# Shaping a minibinder against the UPF0102 protein RHE_CH00320

The binder covers a largely hydrophobic helical face of the UPF0102 protein RHE_CH00320, together with an adjoining strand. The target's N-terminal helix borders this surface on one side and a loop near its C-terminus on the other, with lysines and arginines around the rim.

Target sequence: MGNKDLTVIKRKALRRGRMSEYVAAAFLMLKGYRILALRHRTRLGEIDIVARKGDLTIFVEVKARHGEAAAIDAVSVAAQKRIRAASDLWLARQADQARLSQRYDIIAVMPGRLPRHFPDAF

Starting binder, 94 residues: SNYTPSEMAFLALEVLMELIKAFAEALPNKKAGEAEVAKHEGDFTPKQAKAIVEFVMLMKKGDYKAILDTFSDVTGLNATQKVRDAVVEAMEKQ

This is the structural model for those sequences.
């Protein structure tokens, strides 16, 4: 894979308005998480980030906000159900499913500030 | 959405560099960086907090290789030399 190809991938992410998800992923890597999937789509729903640290798998909803006061908006009940259903499908494909624990987090991304990470947010 | 592990590593590291660049531009010195990290007390281990401040200072120096080394040391995540070289080249073209 050449450098030009990888740069094109980044530019496509910027054009699609998904830079906040990549910022959240980089932030999680800094905290010691391994990123397993970005924008994981299933027939039951979409998960912004799937990441793992040890035996803990987290399923993350990314919120892009313009100010700190708006960063804590709840995930709707309907969205929570879709994310949980999609996570069940993802976990079912893992060889070590029985050893894994799971958590559902929110990461708020705000321009010019470190992201805010809300563990166990739903 | 169907990125290979190498493509995901490159994307994540390049985004990390862009994040650090934005912080370095917004934070005039080491003390300001420490103050920003302090606003997130409890979110980072001492090692992680130190690394964030170091990333800002290394970015101001343009030492992208040292940033990647520090990141690997803090996280235990090691990209291939090919990916590391691609990230450094991308930053040097800016």
């Amino acid at each position: 894979m050449g450098n030009k190809d990888l740069t094109v991938i980044k530019r496509k992410a910027l054009r699609r308005g998904r830079m906040s998800e990549y910022v959240a992923a980089a932030f999680l890597m800094l905290k010691g998480y391994r990123i397993l999937a970005l924008r994981h789509r299933t027939r039951l729903g979409e998960i912004d980030i799937v990441a793992r640290k040890g035996d803990l798998t987290i399923f993350v909803e990314v919120k892009a906000r313009h100010g700190e006061a708006a960063a804590i908006d709840a995930v709707s009940v309907a969205a929570q159900k879709r994310i949980r259903a999609a996570s069940d499908l993802w976990l079912a494909r893992q060889a070590d499913q029985a050893r894994l624990s799971q958590r559902y987090d929110i990461i708020a991304v705000m321009p010019g500030r470190l992201p805010r990470h809300f563990p166990d947010a739903f | 959405s169907n990125y290979t592990p190498s493509e995901m590593a490159f994307l994540a590291l390049e985004v990390l560099m862009e994040l650090i660049k934005a912080f370095a531009e917004a934070l005039p010195n080491k003390k300001a960086g420490e103050a920003e990290v302090a606003k997130h007390e409890g979110d980072f281990t001492p090692k992680q907090a130190k690394a964030i401040v170091e990333f800002v200072m290394l970015m101001k120096k343009g030492d992208y290789k040292a940033i990647l080394d520090t990141f690997s040391d803090v996280t235990g995540l090691n990209a291939t030399q090919k990916v590391r070289d691609a990230v450094v080249e991308a930053m040097e073209k800016q």

All structures here, and the direction in which each change moves binding, come from computation and have not been checked by experiment. Each mutant is made from and compared with the working design, meaning the best one so far. Changes are always in the binder.

## The binder's first two helices

Problem: What does Phe23Leu, in helix 1, do to the starting design?

Solution: The modelled interface improves, and this mutant becomes the working design. Leu23 lies against target Arg113 and Leu114, as the phenylalanine does, while binder Ala26 now reaches target Gly112 and binder Ile52 reaches target Leu114. A smaller side chain that is still hydrophobic probably lets its neighbours settle closer to this target loop.

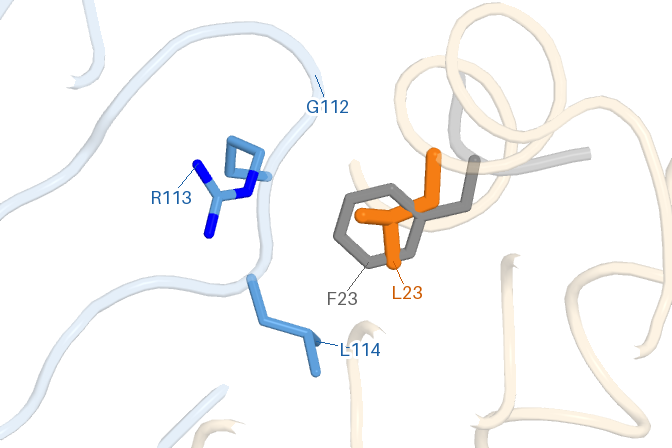
Phe23Leu is shown with the old side chain in gray, the new one in orange, and target Gly112, Arg113 and Leu114 in blue. In every panel, a dashed line is a polar contact in that particular model; some don't hold up in repeat predictions, and the text doesn't count them.

Problem: How does Glu36Leu, in helix 2, fare?

Solution: It is predicted to weaken binding, so Glu36 stays. The glutamate forms a salt bridge with target Arg113 and a hydrogen bond to the backbone of target Leu114. Leucine still touches Leu114 but can make neither polar interaction, which likely explains the loss. Binder His40 and Ile52 also lose contacts nearby.

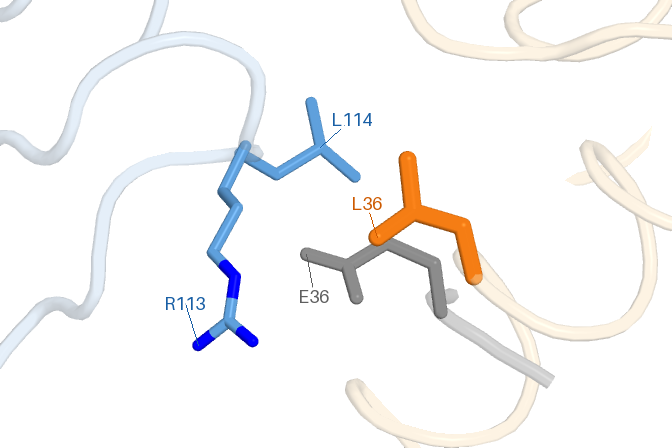
Glu36Leu is shown beside target Arg113 and Leu114.

Problem: What follows from pairing Phe10Arg in helix 1 with Glu89Leu in helix 5?

Solution: The pair is predicted to be tolerated, without a gain, and is not kept. Binder Phe10 rests on target Leu6 and binder Glu89 hydrogen-bonds to target Asn3, whereas neither replacement holds a lasting contact. These interactions near the target's N-terminus appear to contribute little.

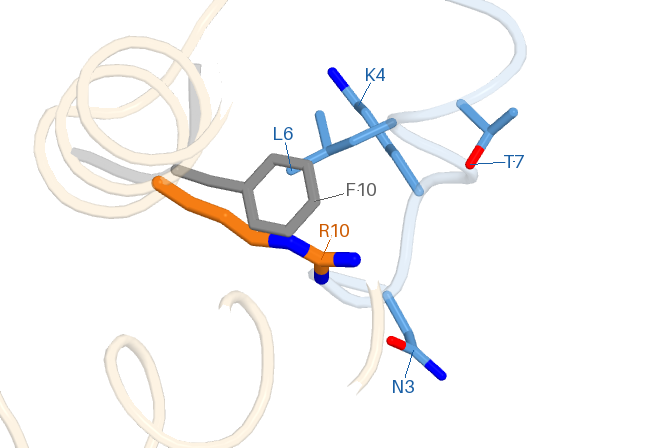
Phe10Arg is shown with target Asn3, Lys4, Leu6 and Thr7.

Problem: What about Phe10Asp together with Lys39Gly in helix 2?

Solution: This mutant is far inferior by the score and is dropped. In the working design, Phe10 meets target Leu6 and Lys39 sits near the like charge of target Arg113. The mutant cannot be placed reliably on the target, so there are no new contacts to compare. Aspartate and glycine both tend to destabilize helices, and either or both could be responsible.

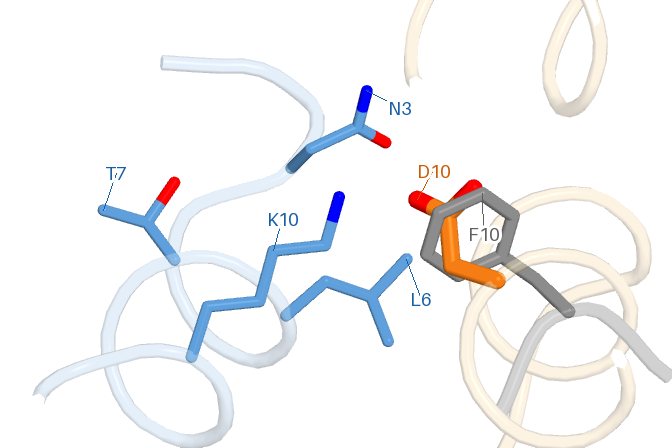
Phe10Asp is shown with target Asn3, Leu6, Thr7 and Lys10.

## Around the rim of the site

Problem: What is the effect of Ala86Met, in helix 5?

Solution: Predicted binding is about the same, and Ala86 remains. The alanine touches target Asn3, but the longer methionine finds no consistent partner. Some packing elsewhere lapses, including that of binder Met8 on target Leu38, at no evident cost.

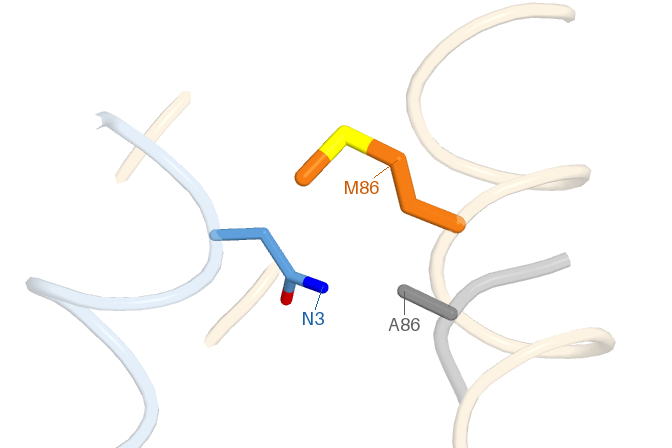
Ala86Met is shown near target Asn3.

Problem: How does the design respond to Leu23Gln plus Asp43Asn, in the loop after helix 2?

Solution: The modelled interface deteriorates sharply, and neither change is kept. Binder Leu23 nestles against target Arg113 and Leu114, and binder Asp43 only grazes target Lys31, while the mutant has no dependable bound arrangement. Glutamine puts a polar amide in a hydrophobic contact, and asparagine removes a negative charge near a lysine. Both are plausible causes, and this mutant cannot separate them.

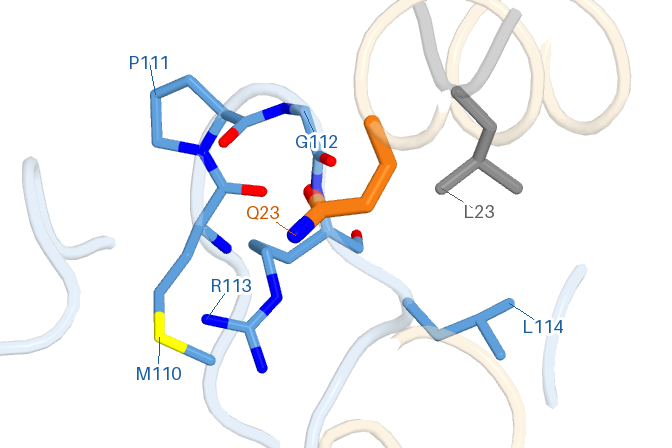
Leu23Gln is laid onto the earlier design's pose, beside target Met110 through Leu114.

Problem: What happens with Glu89Asn, in helix 5?

Solution: It is level by the score, leaving the working design as it is. The shorter, neutral asparagine loses the hydrogen bond to target Asn3, and binder Ala86 also parts from that residue. As with leucine at position 89, the bond seems dispensable.

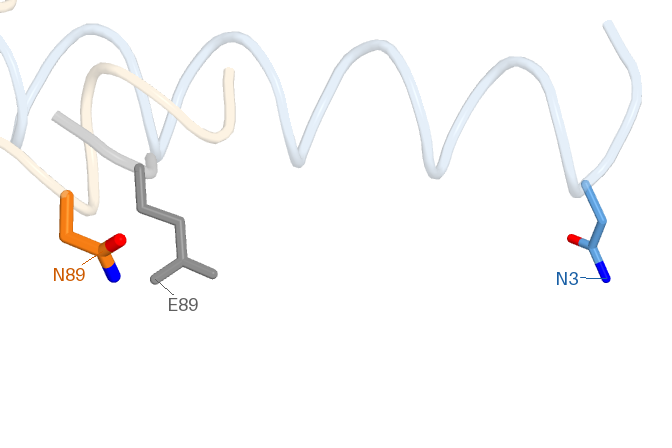
Glu89Asn is shown near target Asn3.

Problem: What does His40Lys do in the loop after helix 2?

Solution: It is predicted to be severely damaging, so His40 stays. The histidine fits against target Leu114 and Arg116, and with lysine the model finds no convincing placement for the binder. A likely reason is that a compact ring gives way to a flexible positive side chain, which target Arg116 and Arg113 would repel.

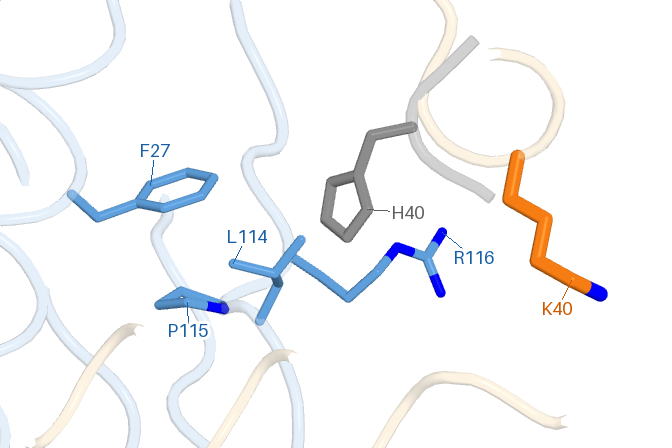
His40Lys is laid onto the earlier design's pose, with target Phe27, Leu114, Pro115 and Arg116.

Problem: How does Phe10Tyr, in helix 1, compare?

Solution: It is predicted to be tolerated but is not adopted. Although still aromatic, Tyr10 does not maintain the contact with target Leu6, and the salt bridge from binder Glu18 to target Lys10 also goes. Together with the arginine mutant, this suggests that packing on target Leu6 is not essential.

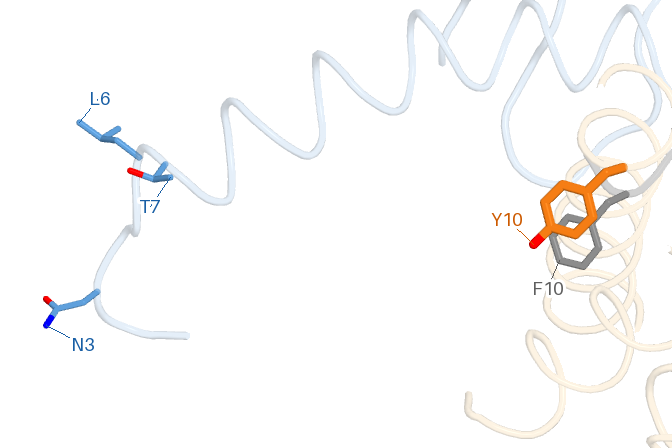
Phe10Tyr is shown with target Asn3, Leu6 and Thr7.

## The central helical face and its flanks

Problem: What comes of Ala12Ile in helix 1 combined with Asp43Glu in the loop after helix 2?

Solution: The pair is predicted to strengthen binding, and both changes enter the working design. Where Ala12 touches only target Met29, Ile12 also covers target Ala26. The longer Glu43 reaches target Lys31 to form a salt bridge, and binder Thr75 gains target Met29, although some packing at the target's N-terminal end is lost. Fuller hydrophobic packing and the charge pair may each help, but neither is tested alone.

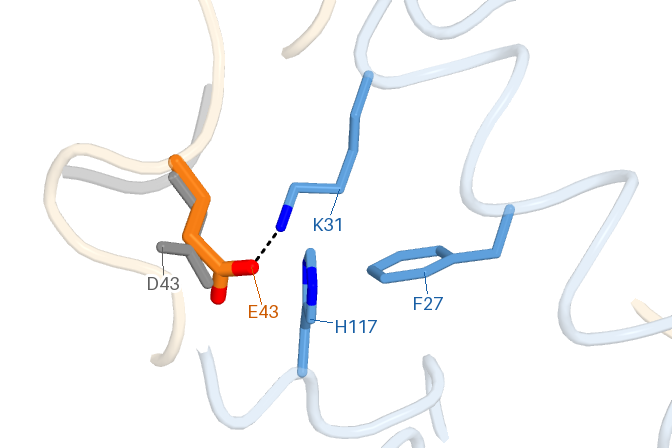
Asp43Glu is shown with target Phe27, Lys31 and His117.

Problem: What is the result of Val15Gly, in the middle of helix 1?

Solution: The modelled interface improves greatly, and Gly15 is carried forward. Valine presses on target Tyr22 and Val23, whereas glycine only brushes those residues and target Met19 and Ala26. The binder shifts, so that its Tyr3 hydrogen-bonds to target Tyr22 and lies against target Leu38, and its Glu7 meets target Ile9.

Glycine usually costs helix stability, but it also lets helices approach closely. The valine may act as a wedge, whose removal allows a better fit further along the interface.

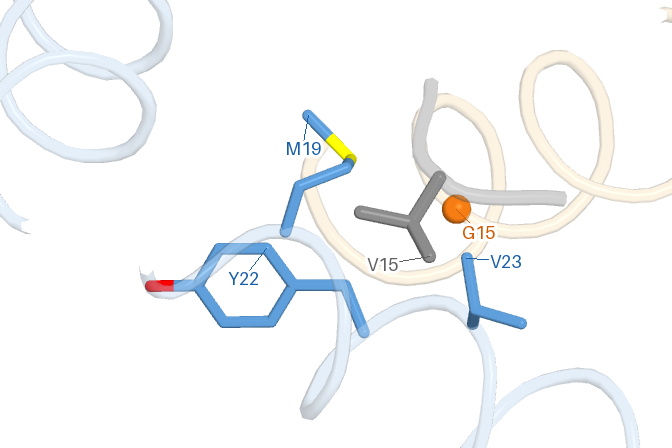
Val15Gly is shown with target Met19, Tyr22 and Val23, the old binder laid onto the new pose.

Problem: Where does Glu43Asp, paired with Ala86Leu in helix 5, leave the design?

Solution: The modelled interface is about as good as before, so Glu43 and Ala86 stay. Asp43 keeps the salt bridge with target Lys31, and Leu86 contacts target Asn3 and Leu6, where alanine scarcely reaches Leu6. In this pose either acid seems to serve. That hints at Ile12 as the source of the earlier paired gain, though the shifted pose and the second change leave this uncertain.

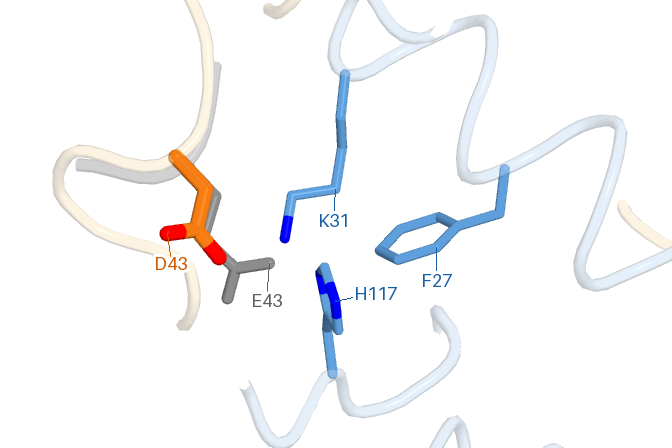
Glu43Asp is shown with target Phe27, Lys31 and His117.

## The two ends of the binder

Problem: What does Tyr3Phe do in the binder's opening loop?

Solution: It is predicted to be neutral, and Tyr3 is retained. Without the hydroxyl, the hydrogen bond to target Tyr22 disappears, but the ring stays on target Leu38, which binder Leu11 now touches too. That bond alone is therefore unlikely to explain the benefit of Gly15.

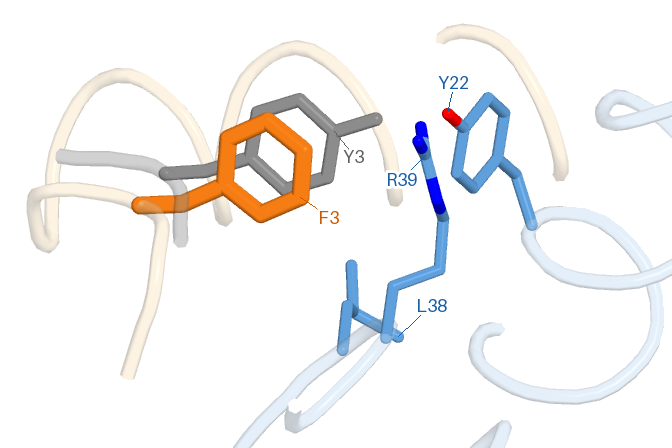
Tyr3Phe is shown with target Tyr22, Leu38 and Arg39.

Problem: How does Lys93Gln, at the end of helix 5, fare?

Solution: Predicted binding hardly moves, and the change is not kept. Neither side chain stays in touch with the target, so losing this charge would be expected to matter little. Binder Met8 loses its contact with target Ala37 without apparent consequence.

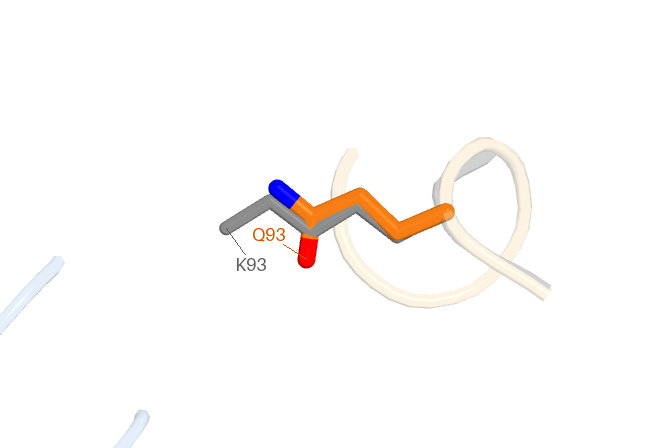
Lys93Gln is shown with no target residue close enough to be drawn.

## Helix 1 and the loop after helix 2

Problem: What do Leu11Met and Ala26Arg, both in helix 1, do together?

Solution: The mutant is about equal by the score and is set aside. Met11 keeps leucine's contact with target Tyr22 but trades target Ile9 for Leu38. Arg26 still touches target Gly112 and adds a hydrogen bond to its backbone, while lying against the similarly charged target Arg113. Binder Leu19 gains target Leu114 and Pro115, but binder Tyr3 loses its bond to target Tyr22. Gains and losses may simply cancel.

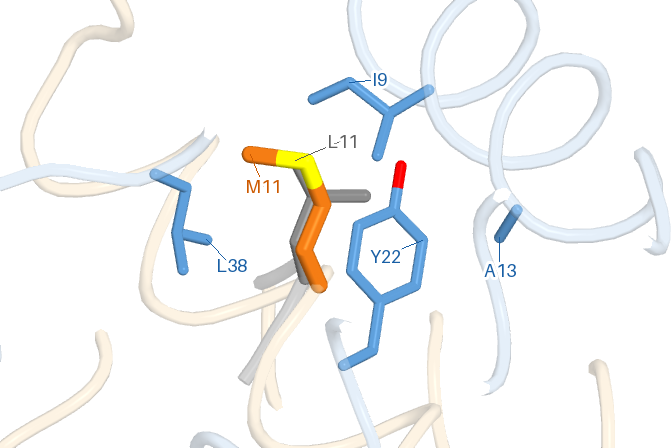
Leu11Met is shown with target Ile9, Ala13, Tyr22 and Leu38.

Problem: What is the effect of Ile12Leu, in helix 1?

Solution: It is predicted to be tolerated, with no advantage, so Ile12 stays. Both isomers contact target Met29 and Ile35, with leucine touching target Ala25 in place of Ala26. Binder Met8 loses its packing on the target's strand, while binder Leu19 gains target Pro115. The site appears to accept either branching pattern in a hydrophobic side chain of this size.

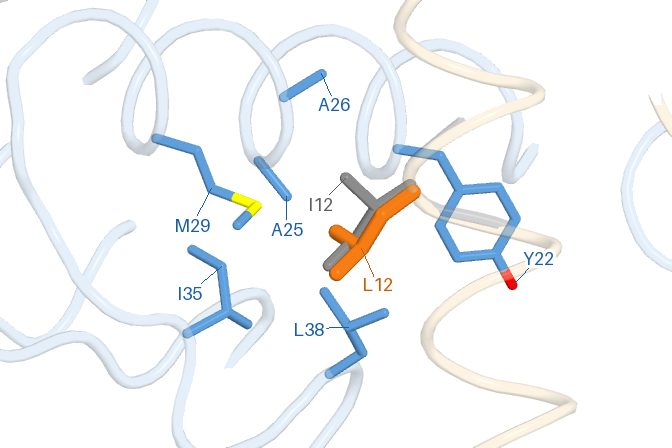
Ile12Leu is shown with target Tyr22, Ala25, Ala26, Met29, Ile35 and Leu38.

Problem: What happens with Phe44Arg, in the loop after helix 2?

Solution: The modelled interface holds about level, and Phe44 remains. Its ring lies on target Phe27 and Lys31, whereas arginine only skims Phe27. Binder Glu43 also gives up target Lys31 and pairs with target Lys53. The new salt bridge may compensate, but the contacts do not fully explain why losing the ring costs so little.

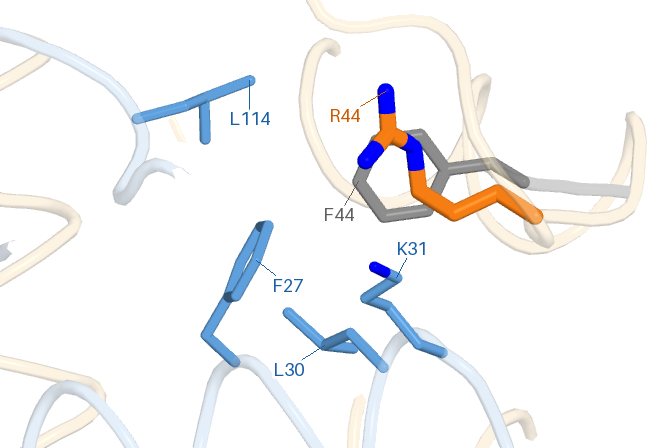
Phe44Arg is shown with target Phe27, Leu30, Lys31 and Leu114.

## The whole interface

The best design carries Phe23Leu, Ala12Ile, Asp43Glu and Val15Gly. It is far superior to the start by the score, and its interface is predicted with confidence.

Final sequence: SNYTPSEMAFLILEGLMELIKALAEALPNKKAGEAEVAKHEGEFTPKQAKAIVEFVMLMKKGDYKAILDTFSDVTGLNATQKVRDAVVEAMEKQ

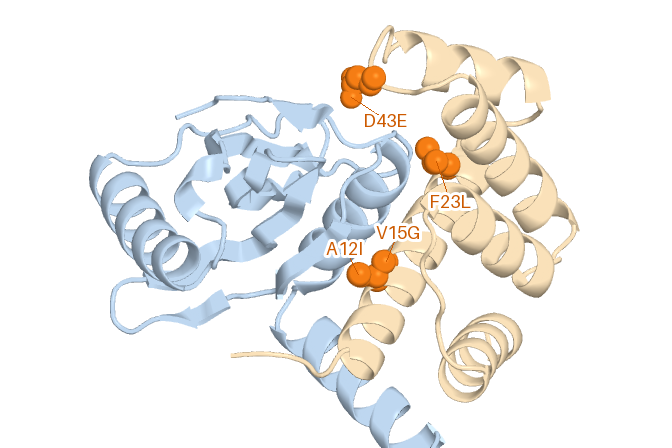
The final complex is shown with the target in pale blue, the binder in pale orange, and the side chains that differ from the start as orange spheres.

At the target's central helix, the predictions favor a close hydrophobic fit: glycine over valine at binder position 15, and isoleucine or leucine at 12, against target Met29 and Ile35. Binder Phe55, Phe71, Thr75 and Leu77 cover the patch formed by target Met29 and Leu30, though no mutant tests them.

At the target's loop around Arg113 and Leu114, they favor leucine at binder position 23, histidine at 40, and glutamate at 36, which can bond to the target's backbone. Either acid at 43 can pair with target Lys31. Binder positions 3, 11, 26, 44, 86, 89 and 93 accept the replacements tried, and position 10 accepts tyrosine or arginine.

The predictions argue against leucine at 36 and lysine at 40, both near the target's arginines, and against the combinations Phe10Asp with Lys39Gly and Leu23Gln with Asp43Asn. Overall, they favor side chains sized to let the helices sit close, with polar groups that suit the target's positively charged rim.